The starting design is a 75-residue helical minibinder, and it has no well-defined resting place on its target, phosphopentomutase from Carnobacterium. All structures here are computed, so every effect on binding is a prediction rather than a measurement.

Target sequence: MQFIILLRGVNVGGKNRVPMSVLKQYLIDTGFTNVRSHINSGNLIVDSAEGTEQDILVKCQNILASYFAFPVDIVIISGKKYQMELAGIPTWWGEDADYKHNALFLLPSANKKEIVGLLSAIDTTYEKVYIGKHAIFWSSAFKNNYSKTYYSKLAHQSFYKKVTIRNRNTTHKLLNYLED

Starting design: QFDFDLSLQELEDLYELLREAKSFFAFIEALDPNSPSAKFLYKFMDDNDGDPGEEEEMKEAFEEYLEEVMEERRR

Each new design mutates the baseline, meaning the best binder so far. Residues belong to the binder unless marked as the target's.

Would Tyr42Trp with Asp46Val disrupt binding to the target?

Result: Yes, predicted binding suffers. Both mutations make helix 3 more hydrophobic, but the binder finds no reliable position before or after, so contacts cannot explain the loss.

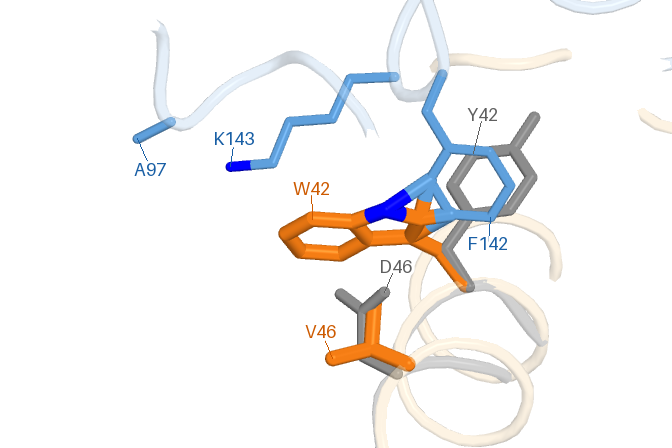
Tyr42Trp and Asp46Val, with the old binder overlaid on the new pose, old side chains in gray, new ones in orange, and target Ala97, Phe142 and Lys143 in blue. These views use one predicted model apiece and draw its polar contacts as dashes; some don't hold up in repeat predictions, and the text doesn't count them.

Is binding to the target enhanced by Pro33Glu?

Result: No, it is predicted to diminish. A rigid loop proline gives way to a flexible, charged residue, and the binder's placement stays uncertain.

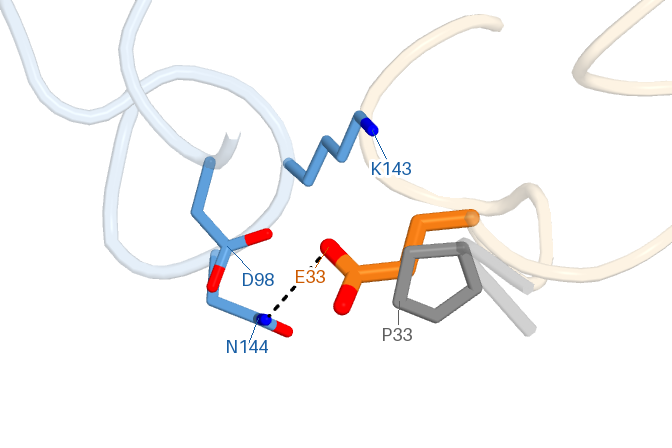
Pro33Glu with target Asp98, Lys143 and Asn144.

Would Phe25Tyr plus Asp51Met help or hurt the interaction?

Result: Hurt, by prediction. Helix 2 gains a hydroxyl and a loop loses a charge, but without a dependable pose neither can be singled out.

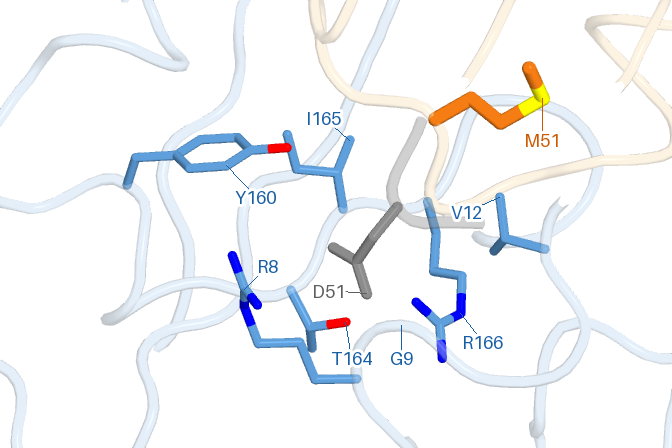
Asp51Met with target Val12, Tyr160, Ile165 and Arg166.

Is Asp46Leu with Glu54Val predicted to strengthen or weaken binding?

Result: Predicted to weaken it. Trading acids in helix 3 and the following loop for hydrophobic side chains leaves the binder unsettled.

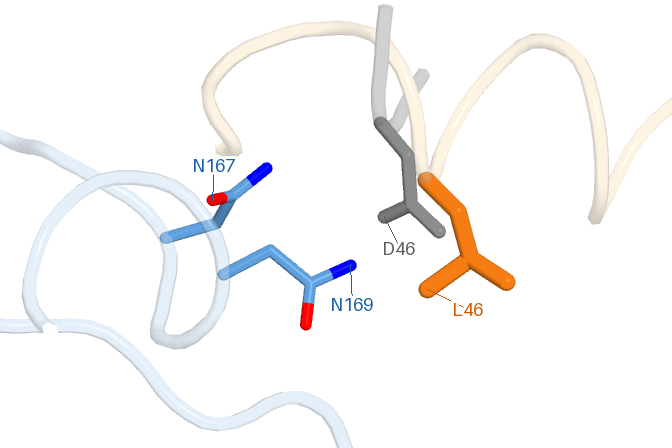
Asp46Leu with target Asn167 and Asn169.

Would Asp46Thr with Gly53Trp disrupt binding?

Result: Yes, modelled binding declines. A branched residue in helix 3 and a bulky ring replacing a loop glycine could strain the backbone, though no trustworthy pose supports that guess.

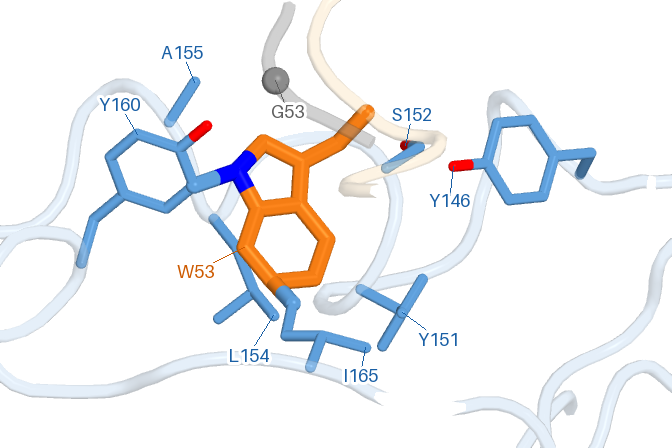
Gly53Trp, with the old binder overlaid on the new pose, near target Tyr146, Tyr151, Leu154 and Tyr160.

Is binding enhanced by Glu29Val plus Asp51Met?

Result: No, it is expected to diminish. Helix 2 and the loop each lose an acid, and the binder still lacks a clear site, leaving the cause open.

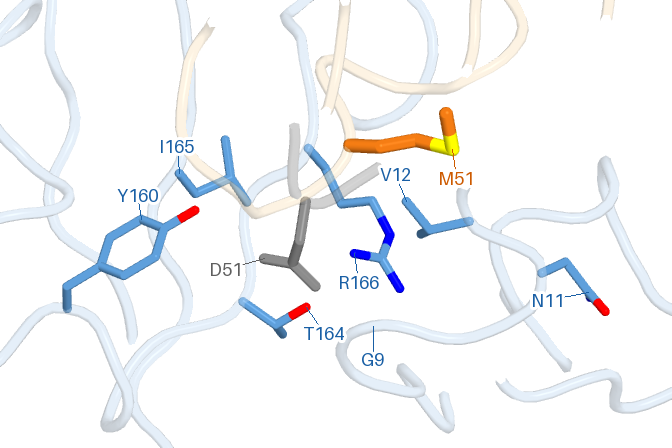
Asp51Met with target Asn11, Val12, Tyr160 and Ile165.

Would Asp49Asn help or hurt the interaction?

Result: Help, according to the prediction. The binder now takes a definite position, with loop residue Asn49 resting against target Arg166 and forming a backbone-to-backbone hydrogen bond with target Asn167, both on a strand. That bond needs no particular side chain, so the amide's advantage is unclear. This design becomes the baseline.

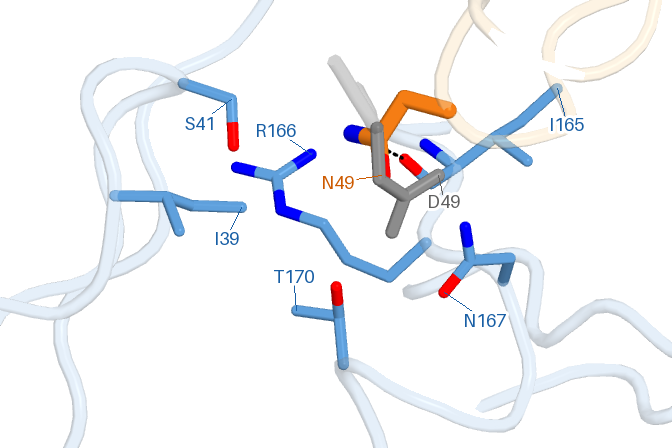
Asp49Asn with target Ser41, Arg166, Asn167 and Thr170.

Is Ile28Val with Asp46Glu predicted to strengthen or weaken binding?

Result: Predicted to weaken it greatly. In the baseline, Ile28 in helix 2 makes no lasting target contact, while Asp46 forms a salt bridge with target Lys100. The mutant loses its defined pose. The longer glutamate may fit this arrangement poorly, but the two mutations are not tested separately.

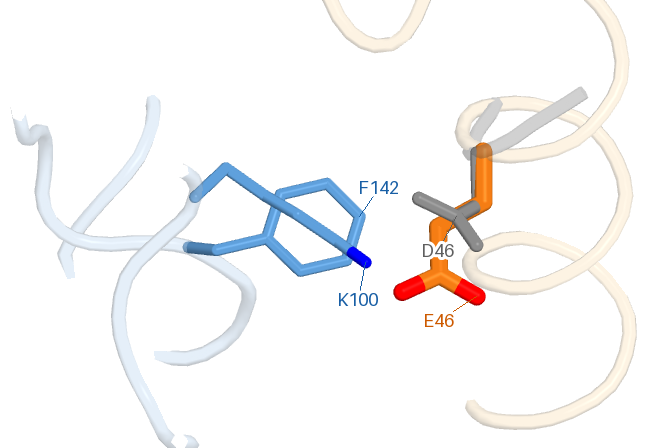
Asp46Glu, overlaid on the earlier design's pose, with target Lys100 and Phe142.

Would Asp51Gln disrupt binding?

Result: Yes, predicted binding is severely disrupted. Asp51 hydrogen-bonds to target Tyr160 and nestles against it and target Ile165. With glutamine the placement becomes uncertain, suggesting that this spot suits a short, acidic side chain.

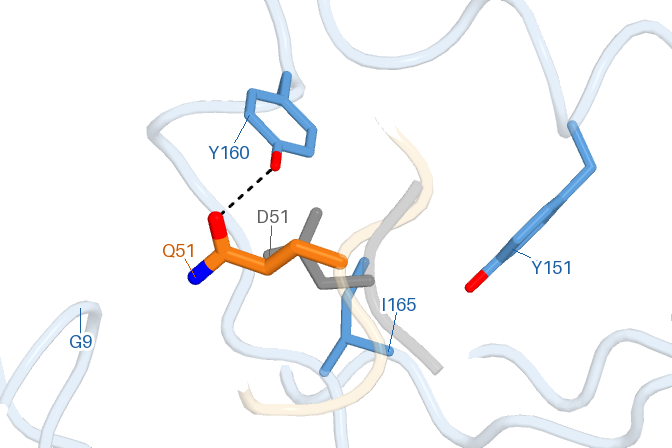
Asp51Gln with target Tyr151, Tyr160 and Ile165.

Is binding enhanced by Asp51Gln together with Glu57Gln?

Result: No, computed binding is diminished. The pose again becomes unreliable without Asp51 against target Tyr160 and Ile165. The drop is smaller than with Asp51Gln alone, so neutralizing Glu57 in helix 4 may compensate partly, although it has no consistent target contact to explain this.

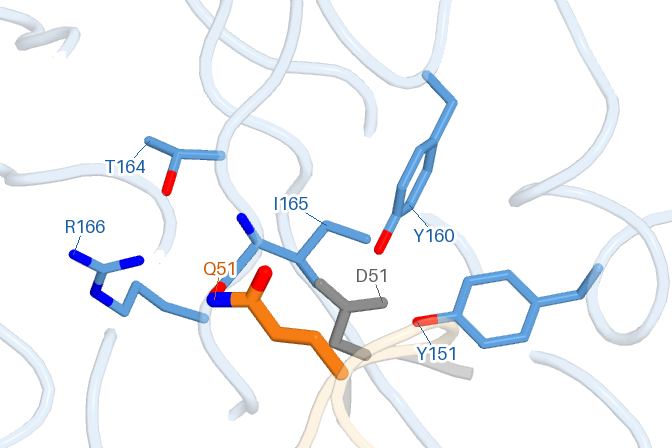
Asp51Gln with target Tyr151, Tyr160, Ile165 and Arg166.

Would Asn49Asp plus Gly50Phe help or hurt the interaction?

Result: It is predicted to help. The binder shifts, and the restored Asp49 hydrogen-bonds to target Ser41, Thr170 and the backbone of target Asn167, while staying against target Arg166. Hydroxyl groups like those of serine and threonine are good partners for a carboxylate. Gly50's backbone bond to target Tyr151 disappears, and Phe50 finds no stable partner.

Elsewhere, Ile28 meets target Phe142, and the backbones of Asp46 and Asn48 bond to target Asn169 and Asn167, respectively. Phe25, Glu29 and Met45 give up their respective contacts with target Ser152, Ser147 and Tyr146. This new baseline differs from the start only by Gly50Phe, which may work indirectly by restricting the loop's shape.

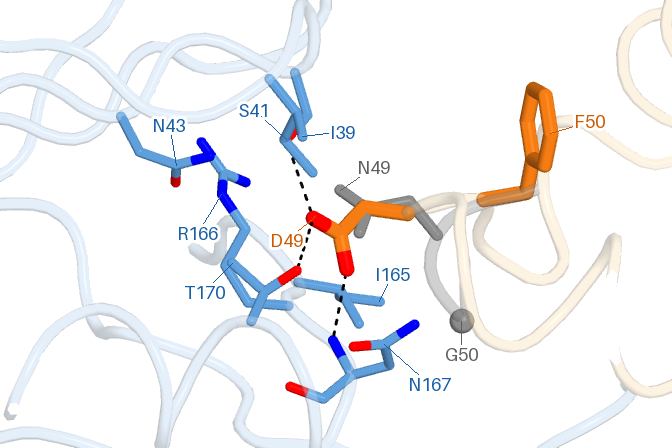
Asn49Asp and Gly50Phe with target Ser41, Arg166, Asn167 and Thr170.

Is Met45Ile predicted to strengthen or weaken binding?

Result: Neither; predicted binding stays about the same. Both side chains lean from helix 3 onto target Phe142, which seems to accept either hydrophobic shape. The baseline keeps Met45.

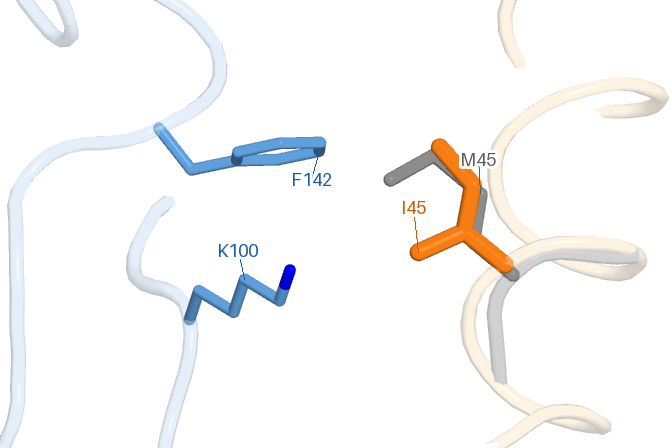
Met45Ile with target Lys100 and Phe142.

Would Ile28Val with Asp46Glu disrupt binding on the current baseline?

Result: No, it greatly enhances predicted binding. Val28 keeps the contact with target Phe142. Glu46 retains the backbone hydrogen bonds to target Asn167 and Asn169 but loses the salt bridge to target Lys100, which Phe25 now lies against. Glu29 gains contact with target Asn144 and Pro52 with target Ile165, while Asp51 loses its hydrogen bond to target Tyr160.

The gain may come from a better fit across the interface, and neither mutation can take sole credit. The same pair fares badly alongside Asn49 and Gly50, so its effect appears to depend on the loop and the pose. Both mutations join the baseline.

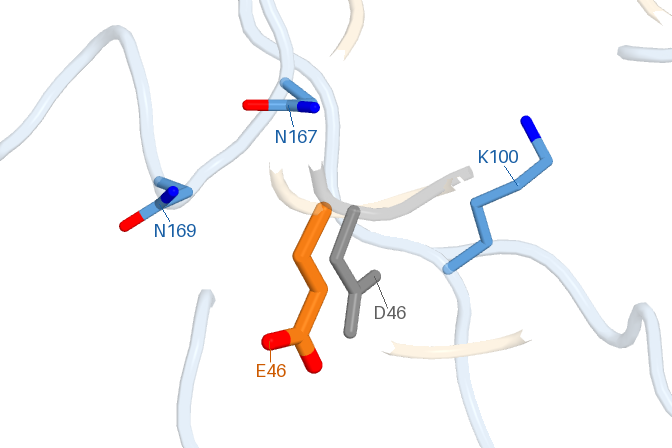
Asp46Glu with target Lys100, Asn167 and Asn169.

Is binding enhanced by Asp47Tyr?

Result: No, it is predicted to fall sharply. Asp47 in helix 3 only grazes target Ile39, Asn167 and Asn169, and tyrosine brushes just the last of these. Pro52 loses target Ile165, while Asp51 regains its bond to target Tyr160. The ring may disturb the neighboring loop, but such faint local contacts hardly explain so large a loss.

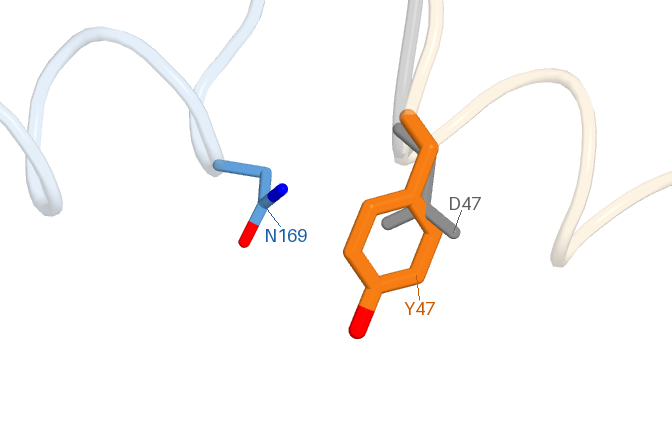
Asp47Tyr with target Asn169.

Would Asp49Leu plus Asp51Ser help or hurt the interaction?

Result: It is expected to hurt badly. The binder no longer holds a clear position. Leucine cannot reproduce Asp49's hydrogen bonds to target Ser41 and Thr170, and serine offers less surface to target Tyr160 and Ile165. Either change, or both, could be responsible.

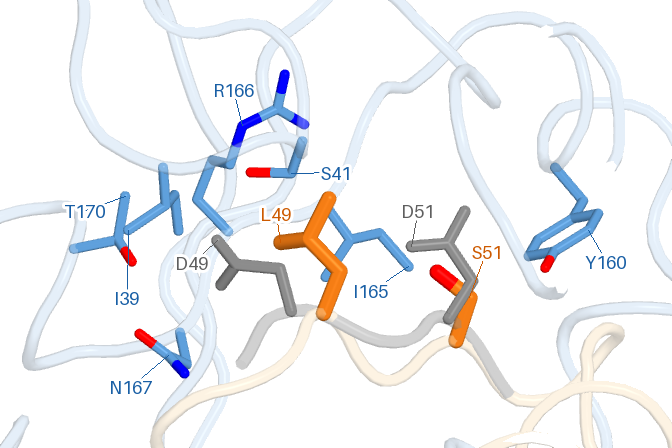
Asp49Leu and Asp51Ser with target Ser41, Tyr160, Ile165, Arg166 and Thr170.

Is Asp51His predicted to strengthen or weaken binding?

Result: Predicted to weaken it substantially. Histidine stays against target Ile165 but loses target Tyr160. Phe25, Glu29 and Asp49 also lose their packing against target Lys100, Asn144 and Ser41, respectively. A new salt bridge from Asp49 to target Arg166 and a hydrogen bond from Glu29 to the backbone of target Ser147 do not compensate. The larger ring may nudge the whole interface out of alignment.

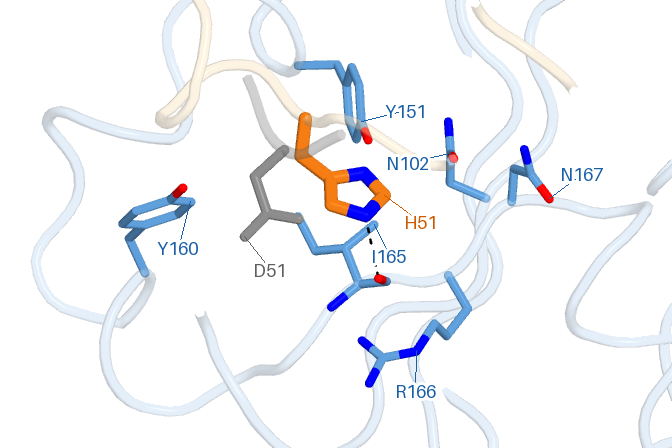
Asp51His with target Tyr151, Tyr160, Ile165 and Arg166.

The best design overall carries Ile28Val, Asp46Glu and Gly50Phe. It has a confidently modelled interface and is predicted to bind far better than the start.

Final design: QFDFDLSLQELEDLYELLREAKSFFAFVEALDPNSPSAKFLYKFMEDNDFDPGEEEEMKEAFEEYLEEVMEERRR

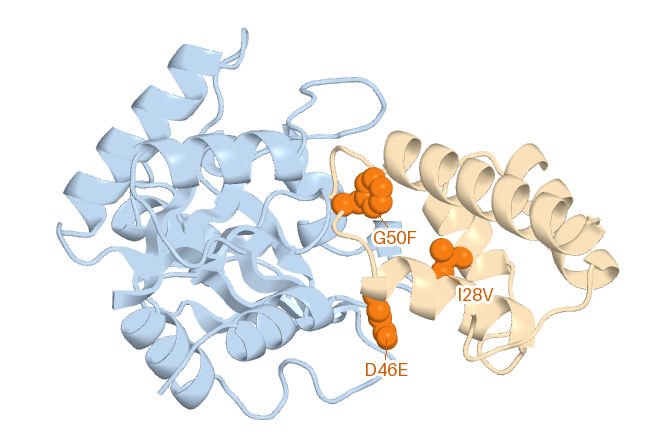
The final complex, with the target in pale blue, the binder in pale orange, and the side chains that differ from the start as orange spheres.

So what does this target want? The predictions favor a helix end and loop fitted against the target strand from Ile165 to Asn167. The backbones of Met45, Glu46 and Asn48 hydrogen-bond to target Asn167, and a short acid at position 49 reaches target Ser41 and Thr170. Asp51 and Pro52 sit against target Tyr160 and Ile165, with the proline's nonpolar ring also meeting target Tyr151 and Leu154. Gly53's backbone bonds to target Tyr160, and Glu54 and Glu57 flank target Val12. Phenylalanine is favored over glycine at 50, perhaps for shaping this loop.

A second patch gathers hydrophobic side chains around target Phe142: Val28, Tyr42 and either methionine or isoleucine at 45. Nearby, the ring of Phe25 covers target Lys100 and Tyr146, while Glu29 hydrogen-bonds to the backbone of target Asn145 and Tyr146.

The predictions argue against glutamine or histidine at 51, tyrosine at 47, and replacing the aspartates at 49 and 51 together. Every design that swaps an acid for a hydrophobic residue fares worse, and Val28 with Glu46 is favored only with Asp49 and Phe50 in place.